Edits to a nanobody against a MarR family regulator

The target is a MarR family transcriptional regulator from Burkholderiales: MKEAFIRFLNLKNTLAIKADWLDLTSMQLLEICMVRSDAGQRLTITEAMGLTHVASPATIHRKLFQLLDAGYVTFEYESNNRRTKYLTPTAKSDEHFAKLGTLLLQSAT

The starting binder is a nanobody, numbered sequentially along its chain: QVQLVESGGGLAKPGGSLRLSCVATGTIFKLNFMGWYRQAPGKDRELVAEIATGGAINYADSVKGRFTISRDDAKNAVYLQMSDLKSEDTAVYYCNILEFTVVGGRPAEFDYWGQGTRVTVSS

Structure prediction before any mutation:
């Protein structure tokens, strides 16, 4: 199974070179955002800034702006609670992770 | 200290137009949401329109297609162009800025409100 993962890492690194890849911390935040959104438990702005295992709050604040500016995330809220702001992946993020999913299947042989 | 100054309210006829303006002092624009809320007599304050850093916009269903929100970050301003006004639009309109930032190494939220500008729509 190690060989399949190594193949995936090599293909993933090639995709990152071709994409508008900002940095590893920004992409880690996007991955968390995607997983939470898929689980129906969207990440709030305040919650994201509290992910101290990823980076300091100040660093996360800057990386969230980078993800917004690059078009990977947007803000959403519920109609009955407009004060809570959720981070939602965009179609650009969906396309990026769909490409990763293809590479993952290719790596499994 | 952030202060919000609204202008542009007043009296309009049904089908008319008004443009609301709000200028903020002392705001540091990073992750923030600028918007307009309104409150009619005897009702709760409700969102009208909101525009985020990066340009994402949200409208209340009752104003979609009639109102347009925009922001000017160089002037620290947010605008609401109101068209096809209806009597149901009569309310006090409040400018709002919600800012997400860091203070003392910790996440912080700051919620700023204007004093309101009255809009009256009557025949």
């Amino acid at each position: 199974m190690k060989e399949a993962f190594i193949r995936f890492l090599n293909l993933k690194n090639t995709l990152a070179i071709k994409a508008d890849w900002l940095d590893l911390t920004s992409m880690q935040l996007l991955e968390i955002c995607m997983v939470r959104s898929d689980a129906g438990q969207r990440l709030t702005i305040t919650e994201a800034m509290g992910l101290t295992h990823v980076a300091s709050p100040a660093t996360i604040h800057r990386k969230l702006f980078q993800l917004l500016d690059a078009g990977y995330v947007t803000f959403e809220y519920e109609s009955n609670n407009r004060r809570t702001k959720y981070l939602t992946p965009t179609a650009k993020s969906d396309e990026h992770f769909a490409k990763l999913g293809t590479l993952l299947l290719q790596s499994a042989t | 200290q952030v202060q919000l100054v609204e202008s542009g309210g007043g009296l309009a006829k049904p089908g008319g137009s008004l443009r609301l303006s709000c200028v903020a002092t002392g705001t540091i624009f990073k992750l923030n949401f600028m918007g307009w809320y309104r409150q009619a007599p005897g009702k709760d304050r409700e969102l009208v329109a909101e525009i985020a850093t990066g340009g994402a916009i949200n409208y209340a269903d009752s104003v979609k297609g009639r109102f347009t929100i925009s922001r000017d970050d160089a002037k620290n301003a947010v605008y609401l162009q109101m068209s096809d006004l209806k009597s149901e639009d009569t309310a006090v309109y409040y400018c709002n800025i919600l800012e997400f930032t860091v203070v003392g190494g910790r996440p912080a939220e700051f919620d700023y409100w204007g004093q309101g500008t009255r809009v009256t729509v009557s025949s």

All structures and binding changes described here are computational predictions, not experimental observations.

(1) The first variant combines L31I in CDR1 with G54A in CDR2. The binder's Leu31 lies against the target's His61, Leu64 and Phe75, while its Gly54 grazes target Leu68. If the binder takes on both edits, its predicted engagement is severely impaired. The variant cannot be placed reliably on the target. Branching nearer the backbone at 31 or an added methyl at 54 could each disturb a close fit.

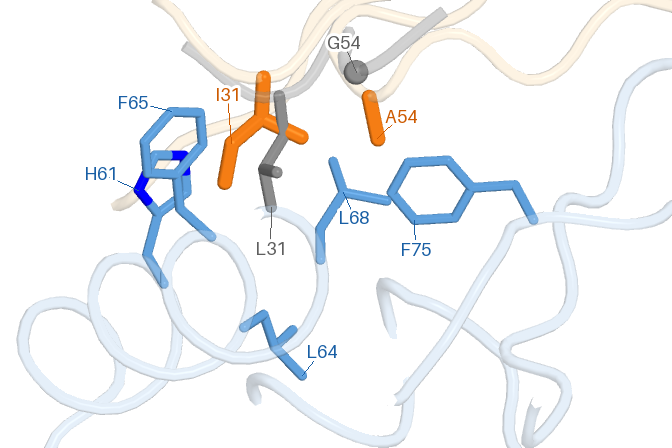
L31I and G54A, overlaid on the earlier pose near target His61, Leu64, Leu68 and Phe75, with old side chains gray, new ones orange and target residues blue. Throughout, dashed lines are the polar contacts of just the one model drawn; a bond that most other predictions lack is treated as absent in the text.

(2) The starting design next receives L31N and N58A. The first replaces the same leucine; the second removes a CDR2 asparagine that rests on target Tyr77 and hydrogen-bonds to it. The predicted affinity, set against the running best, comes out far behind. No dependable binding mode emerges, perhaps because two points of support are weakened at once.

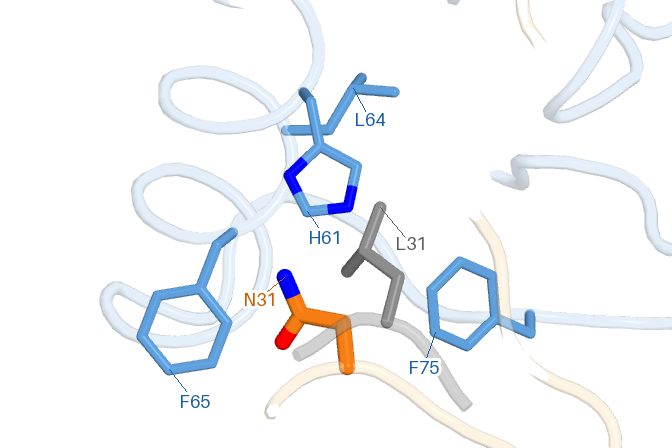
L31N, overlaid on the earlier pose beside target His61, Leu64, Phe65 and Phe75.

(3) L31N is now made alone, putting a polar amide where leucine touches the target's His61, Leu64 and Phe75. The target is expected to find this binder a much looser partner. Its placement is again uncertain, so N58A is not needed for the loss. Giving up hydrophobic contact without compensation is a plausible cause.

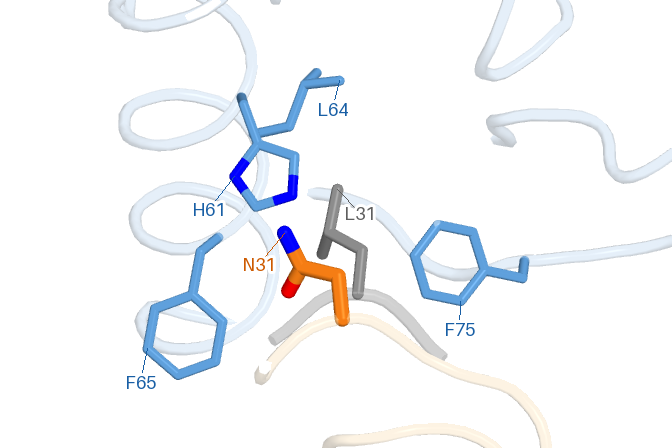
L31N alone, overlaid on the earlier pose among target His61, Leu64, Phe65 and Phe75.

(4) Here L31N is paired with N58I, which replaces the asparagine bonded to target Tyr77 with a branched hydrocarbon. With these edits, predicted engagement is enhanced, and the variant becomes the running best. Asn31 touches the target's His61 and Phe65, and Ile58 spans its Phe75 and Tyr77. The binder's Phe33 also reaches target Phe65, while its Leu47 loses target Arg82. Comparison with variant 3 shows that N58I makes the difference when Asn31 is present, probably because covering two aromatic rings outweighs one hydrogen bond.

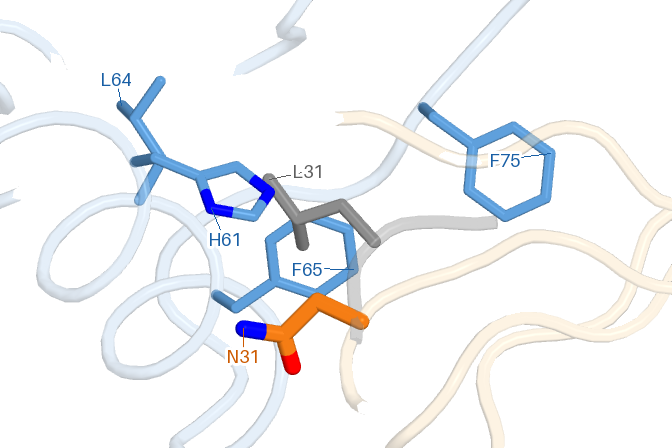
L31N beside target His61, Leu64, Phe65 and Phe75.

(5) With Asn31 and Ile58 carried forward, N31D and T53F are introduced. The binder's Asn31 contacts target His61 and Phe65, and its Thr53, in CDR2, shares Phe65. The computed affinity falls far behind that of the running best. No reliable complex is obtained. A charge beside the aromatic ring, extra bulk against it, or both may be responsible.

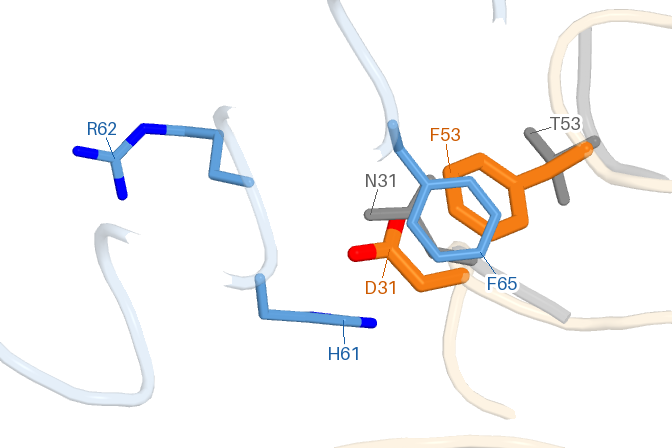
T53F and N31D, overlaid on the earlier pose near target His61, Arg62 and Phe65.

(6) N31L restores leucine in place of the asparagine on target His61 and Phe65, and G105S alters a CDR3 glycine that brushes target Pro57. The target is predicted to find this a far looser partner. The model settles on no convincing arrangement. Since the starting design accommodates Leu31, suspicion falls on the lost flexibility of glycine, although leucine may also fit differently alongside Ile58.

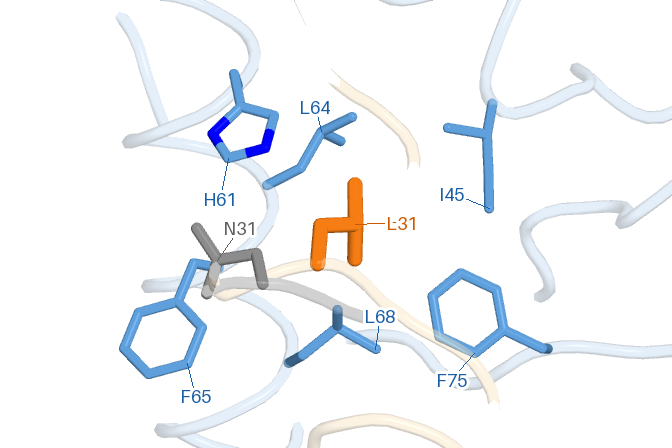
N31L among target Ile45, His61, Leu64, Phe65, Leu68 and Phe75.

(7) P107R replaces the CDR3 proline that sits against the target's Met49 and Pro57. If the binder takes on this edit, its engagement will likely be greatly impaired. The binding geometry becomes uncertain. Proline restrains the loop and offers a compact nonpolar surface, and a long, charged arginine probably does neither job.

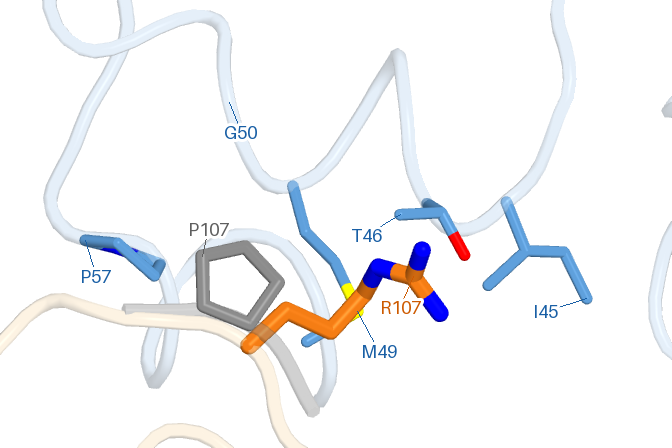
P107R, overlaid on the earlier pose near target Thr46, Met49 and Pro57.

(8) F33L and G105E are made together. The binder's Phe33, in CDR1, contacts target Ile45, Phe65, Phe75 and Lys85, whereas its Gly105 only skims target Pro57. Set against the running best, predicted affinity comes out far behind. The variant has no well-defined position on the target. Leucine may underfill the space the ring occupies, but glutamate in the CDR3 loop could also account for the loss.

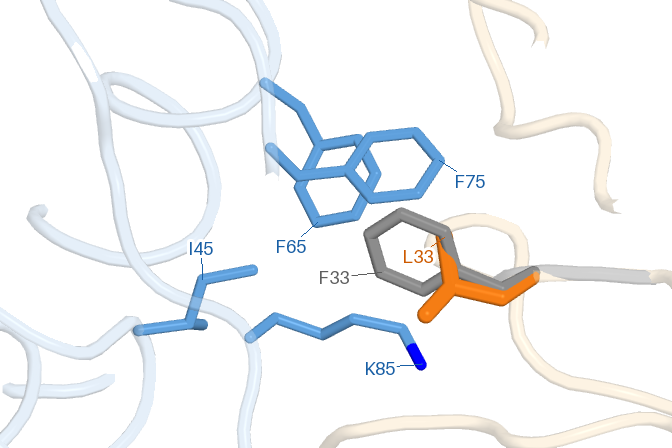
F33L, overlaid on the earlier pose among target Ile45, Phe65, Phe75 and Lys85.

(9) F33L is next combined with F100L in CDR3. Both binder phenylalanines bear on the target's Ile45 and Lys85, with Phe33 also reaching its Phe65 and Phe75. The result is expected to be a much looser partner. No trustworthy pose is found. Leucine keeps the hydrophobic character, so ring size and shape probably matter, though the two positions cannot be judged separately.

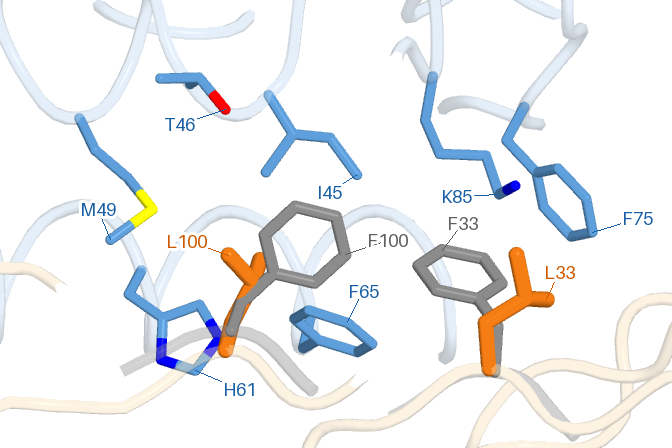
F100L and F33L, overlaid on the earlier pose around target Ile45, His61, Phe65, Phe75 and Lys85.

(10) I58L moves the branch point of the side chain lying on target Phe75 and Tyr77, while G105D places a carboxylate near target Pro57. With both edits, modelled engagement is sharply impaired. The complex is poorly defined. Every replacement of the binder's Gly105 so far accompanies a large loss, suggesting that the loop needs glycine, but each comes with a second edit.

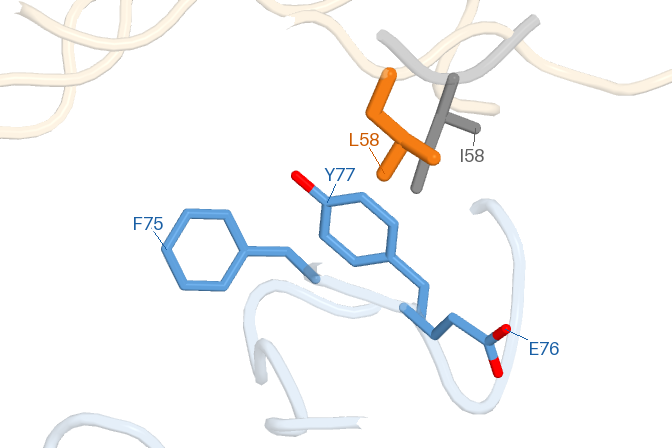
I58L beside target Phe75, Glu76 and Tyr77.

(11) L98N changes a CDR3 leucine that, in the running best, leans on the target's Arg83 and Lys85. The predicted affinity comes out far ahead, and this variant becomes the running best. Asn98 hydrogen-bonds to target Lys85. Elsewhere, the binder's Glu50 gains a hydrogen bond to target Tyr77 and its Phe33 reaches target Leu68, while its Asn31 leaves target His61. An amide probably suits this basic loop better than a hydrocarbon does, and the neighboring contacts suggest that the interface also resettles.

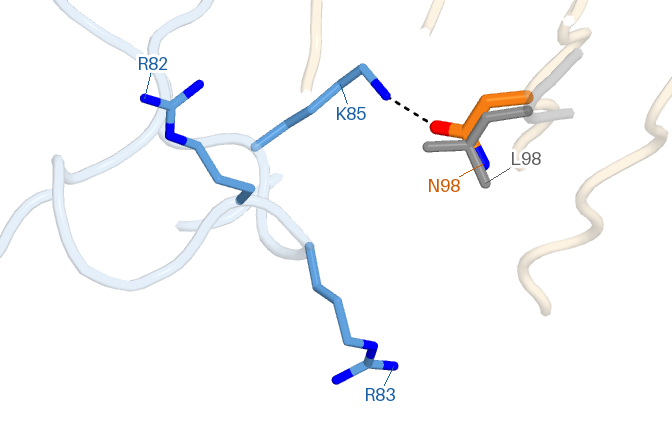
L98N beside target Arg82, Arg83 and Lys85.

(12) With Asn98 retained, G54E and F100W are introduced. The binder's Gly54 now grazes target Asp69, and its Phe100 rests on target Ile45 while its backbone hydrogen-bonds to target His61. The target is predicted to find this a far looser partner. The model cannot seat it with confidence. Glutamate may be repelled by Asp69, and tryptophan may be too large for the site.

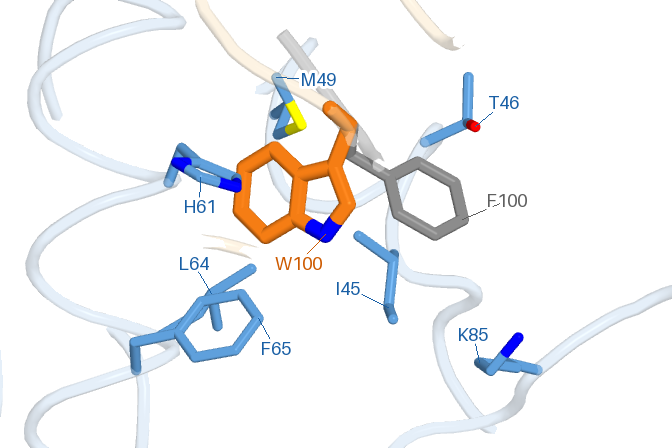
F100W, overlaid on the earlier pose near target Ile45, Met49, His61 and Lys85.

(13) N32Y and T53F put aromatic rings at two binder positions facing target Phe65, which Asn32 touches lightly and Thr53 more fully. If the binder takes on both, its engagement will likely be greatly impaired. Neither new ring keeps a stable contact with the target. The binder's Asn31 regains target His61, but its Phe33 loses target Leu68. The added bulk seems to disturb the fit without supplying any stacking.

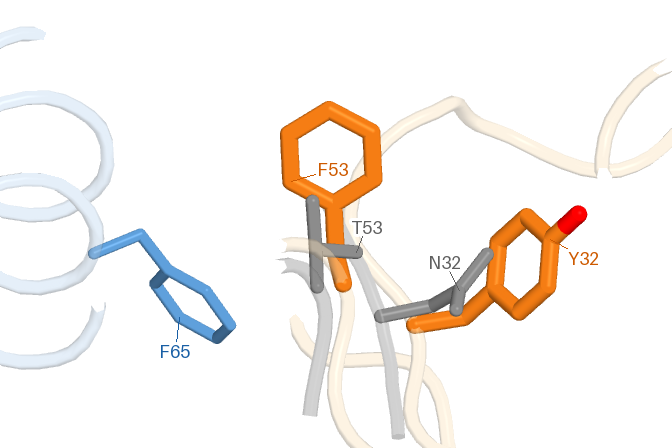
T53F and N32Y near target Phe65.

(14) E50W and P107V alter two separate patches. The binder's Glu50, in CDR2, forms a salt bridge with target Lys85, hydrogen-bonds to target Tyr77 and touches target Phe75; its Pro107 covers target Met49 and Pro57. Computed affinity comes out far behind the running best. No credible pose results. Tryptophan cannot keep the salt bridge and valine lacks proline's backbone constraint, so either could be the cause.

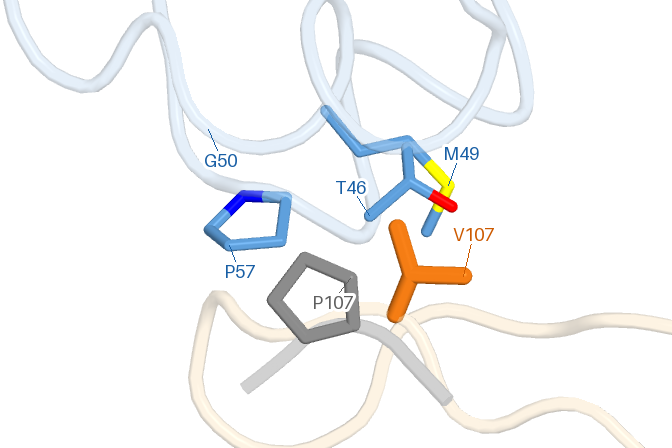
P107V, overlaid on the earlier pose near target Thr46, Met49 and Pro57.

(15) F33V shrinks the binder ring surrounded by target Ile45, Phe65, Leu68, Phe75 and Lys85. It comes with E109Q, at a CDR3 glutamate that has no persistent target contact in the running best. The target is expected to find this variant a much looser partner. Its placement is unresolved. A cavity at position 33 is the more obvious explanation and agrees with both F33L variants, although the edit is not isolated.

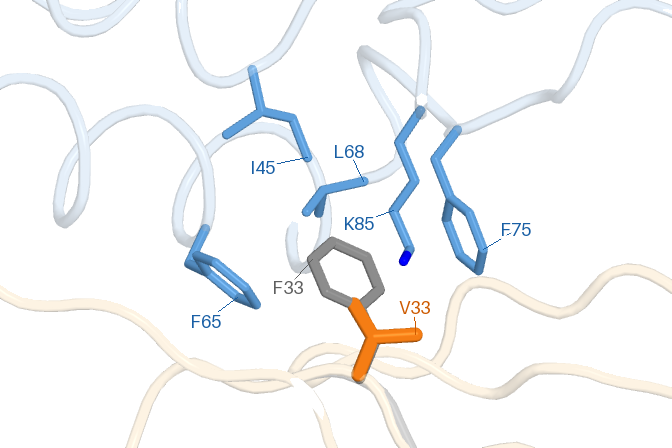
F33V, overlaid on the earlier pose among target Ile45, Phe65, Leu68, Phe75 and Lys85.

(16) T53M lengthens the binder side chain on target Phe65, and T101I changes a CDR3 threonine in marginal contact with target Met49. With these edits, predicted engagement is impaired. Met53 and Ile101 keep the same partners as the threonines, and the binder's Asn31 recovers target His61. These contacts do not explain the decline.

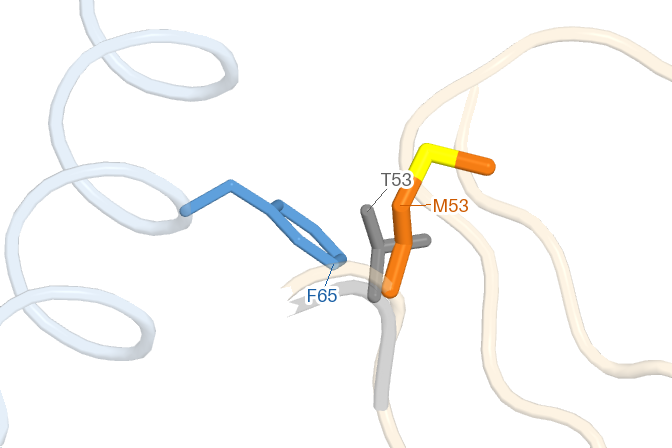
T53M against target Phe65.

(17) G54A, made alone, adds a methyl group where the binder's glycine just reaches target Asp69. The modelled affinity falls far behind that of the running best. Ala54 now presses on Asp69, so closer contact brings no benefit. The methyl may crowd the carboxylate, or the CDR2 turn may need a conformation that favors glycine. The latter would also fit variants 1 and 12.

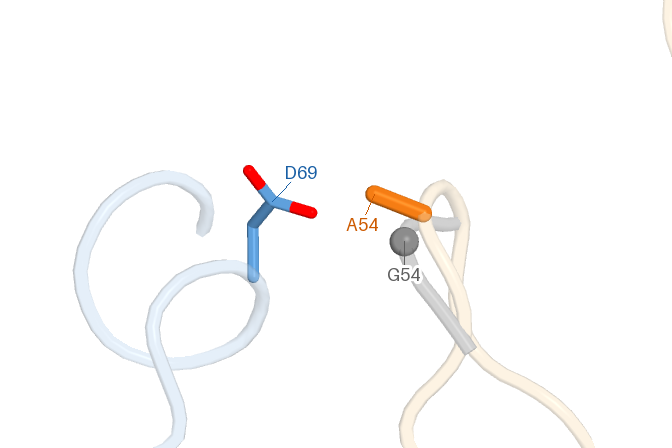
G54A beside target Asp69.

(18) N32L replaces the CDR1 asparagine at the edge of target Phe65. If it is engineered into the binder, the target is predicted to find a far looser partner. Leu32 still makes only glancing contact, and the binder's Phe33 loses target Leu68, as in the variant carrying N32Y. Asparagine may help shape the loop that positions Phe33.

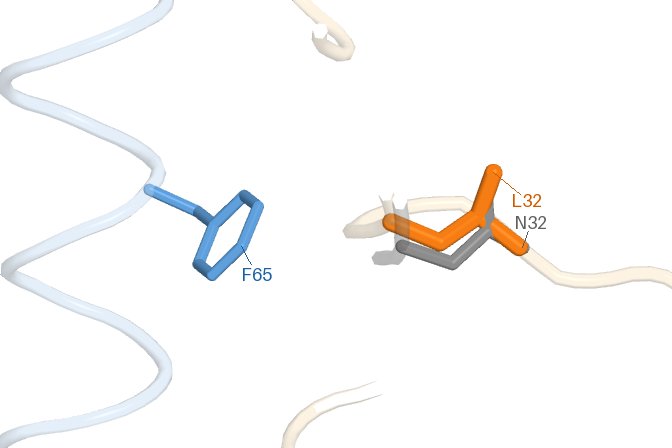
N32L near target Phe65.

(19) G55R changes a CDR2 glycine with no lasting target contact, and T101P changes the threonine that grazes target Met49. If the binder takes on both, its engagement will likely be enhanced, making this the running best. Arg55 forms a salt bridge with target Asp69, while Pro101 remains at the margin of Met49. The binder's framework Tyr37 gains a hydrogen bond to target Tyr77, and its Ala56 meets target Leu68. Charge pairing is a plausible contributor, but proline may also help by stiffening CDR3, and the two effects are not separated.

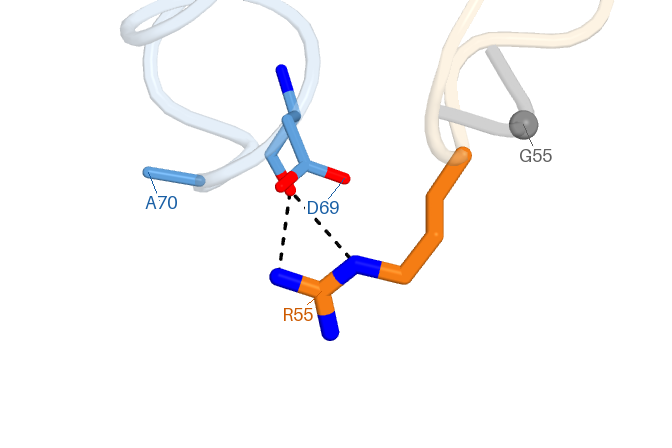
G55R near target Asp69 and Ala70.

The best design overall carries L31N, G55R, N58I, L98N and T101P. It is predicted to bind far better than the starting nanobody, with a confidently modelled interface.

Its sequence is: QVQLVESGGGLAKPGGSLRLSCVATGTIFKNNFMGWYRQAPGKDRELVAEIATGRAIIYADSVKGRFTISRDDAKNAVYLQMSDLKSEDTAVYYCNINEFPVVGGRPAEFDYWGQGTRVTVSS

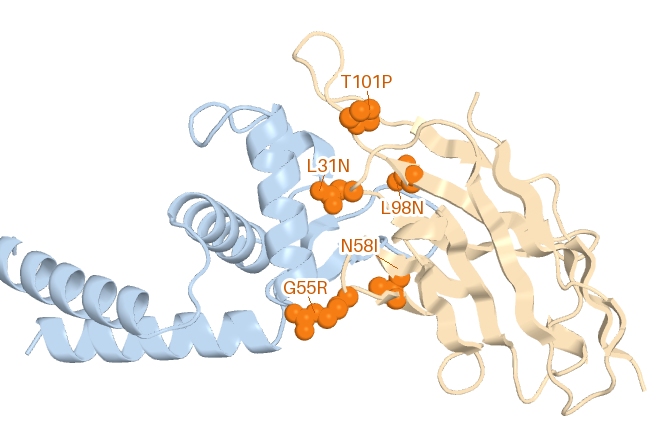
The final complex, with the target pale blue, the binder pale orange and side chains that differ from the start shown as orange spheres.

For this target, the predictions favor a closely fitted hydrophobic center bordered by matched polar groups. The binder's Phe33 occupies that center among target Ile45, Phe65, Leu68 and Phe75, and its Phe100 adds contact with target Ile45 and a backbone hydrogen bond to target His61. Isoleucine at binder position 58 covers target Phe75 and Tyr77, and Asn31 is favored only in its company. The compact Val102 and Pro107 of CDR3 cover the target's Pro57, Ala58 and Met49.

Around this center, target Lys85 is best met by an acid and an amide, the binder's Glu50 and Asn98. Target Tyr77 takes hydrogen bonds from the binder's Glu50 and Tyr37, and target Asp69 pairs with a positive charge at binder position 55.

The predictions most directly disfavor alanine at binder position 54, leucine at 32 and arginine at 107, each tested alone. Evidence from paired edits also argues, less firmly, against replacing Gly105 or Glu50, resizing Phe33 or Phe100, and enlarging Thr53. Added hydrophobic bulk is not favored in itself: the predicted gains come with side chains that match the shape and polarity of the target surface they face.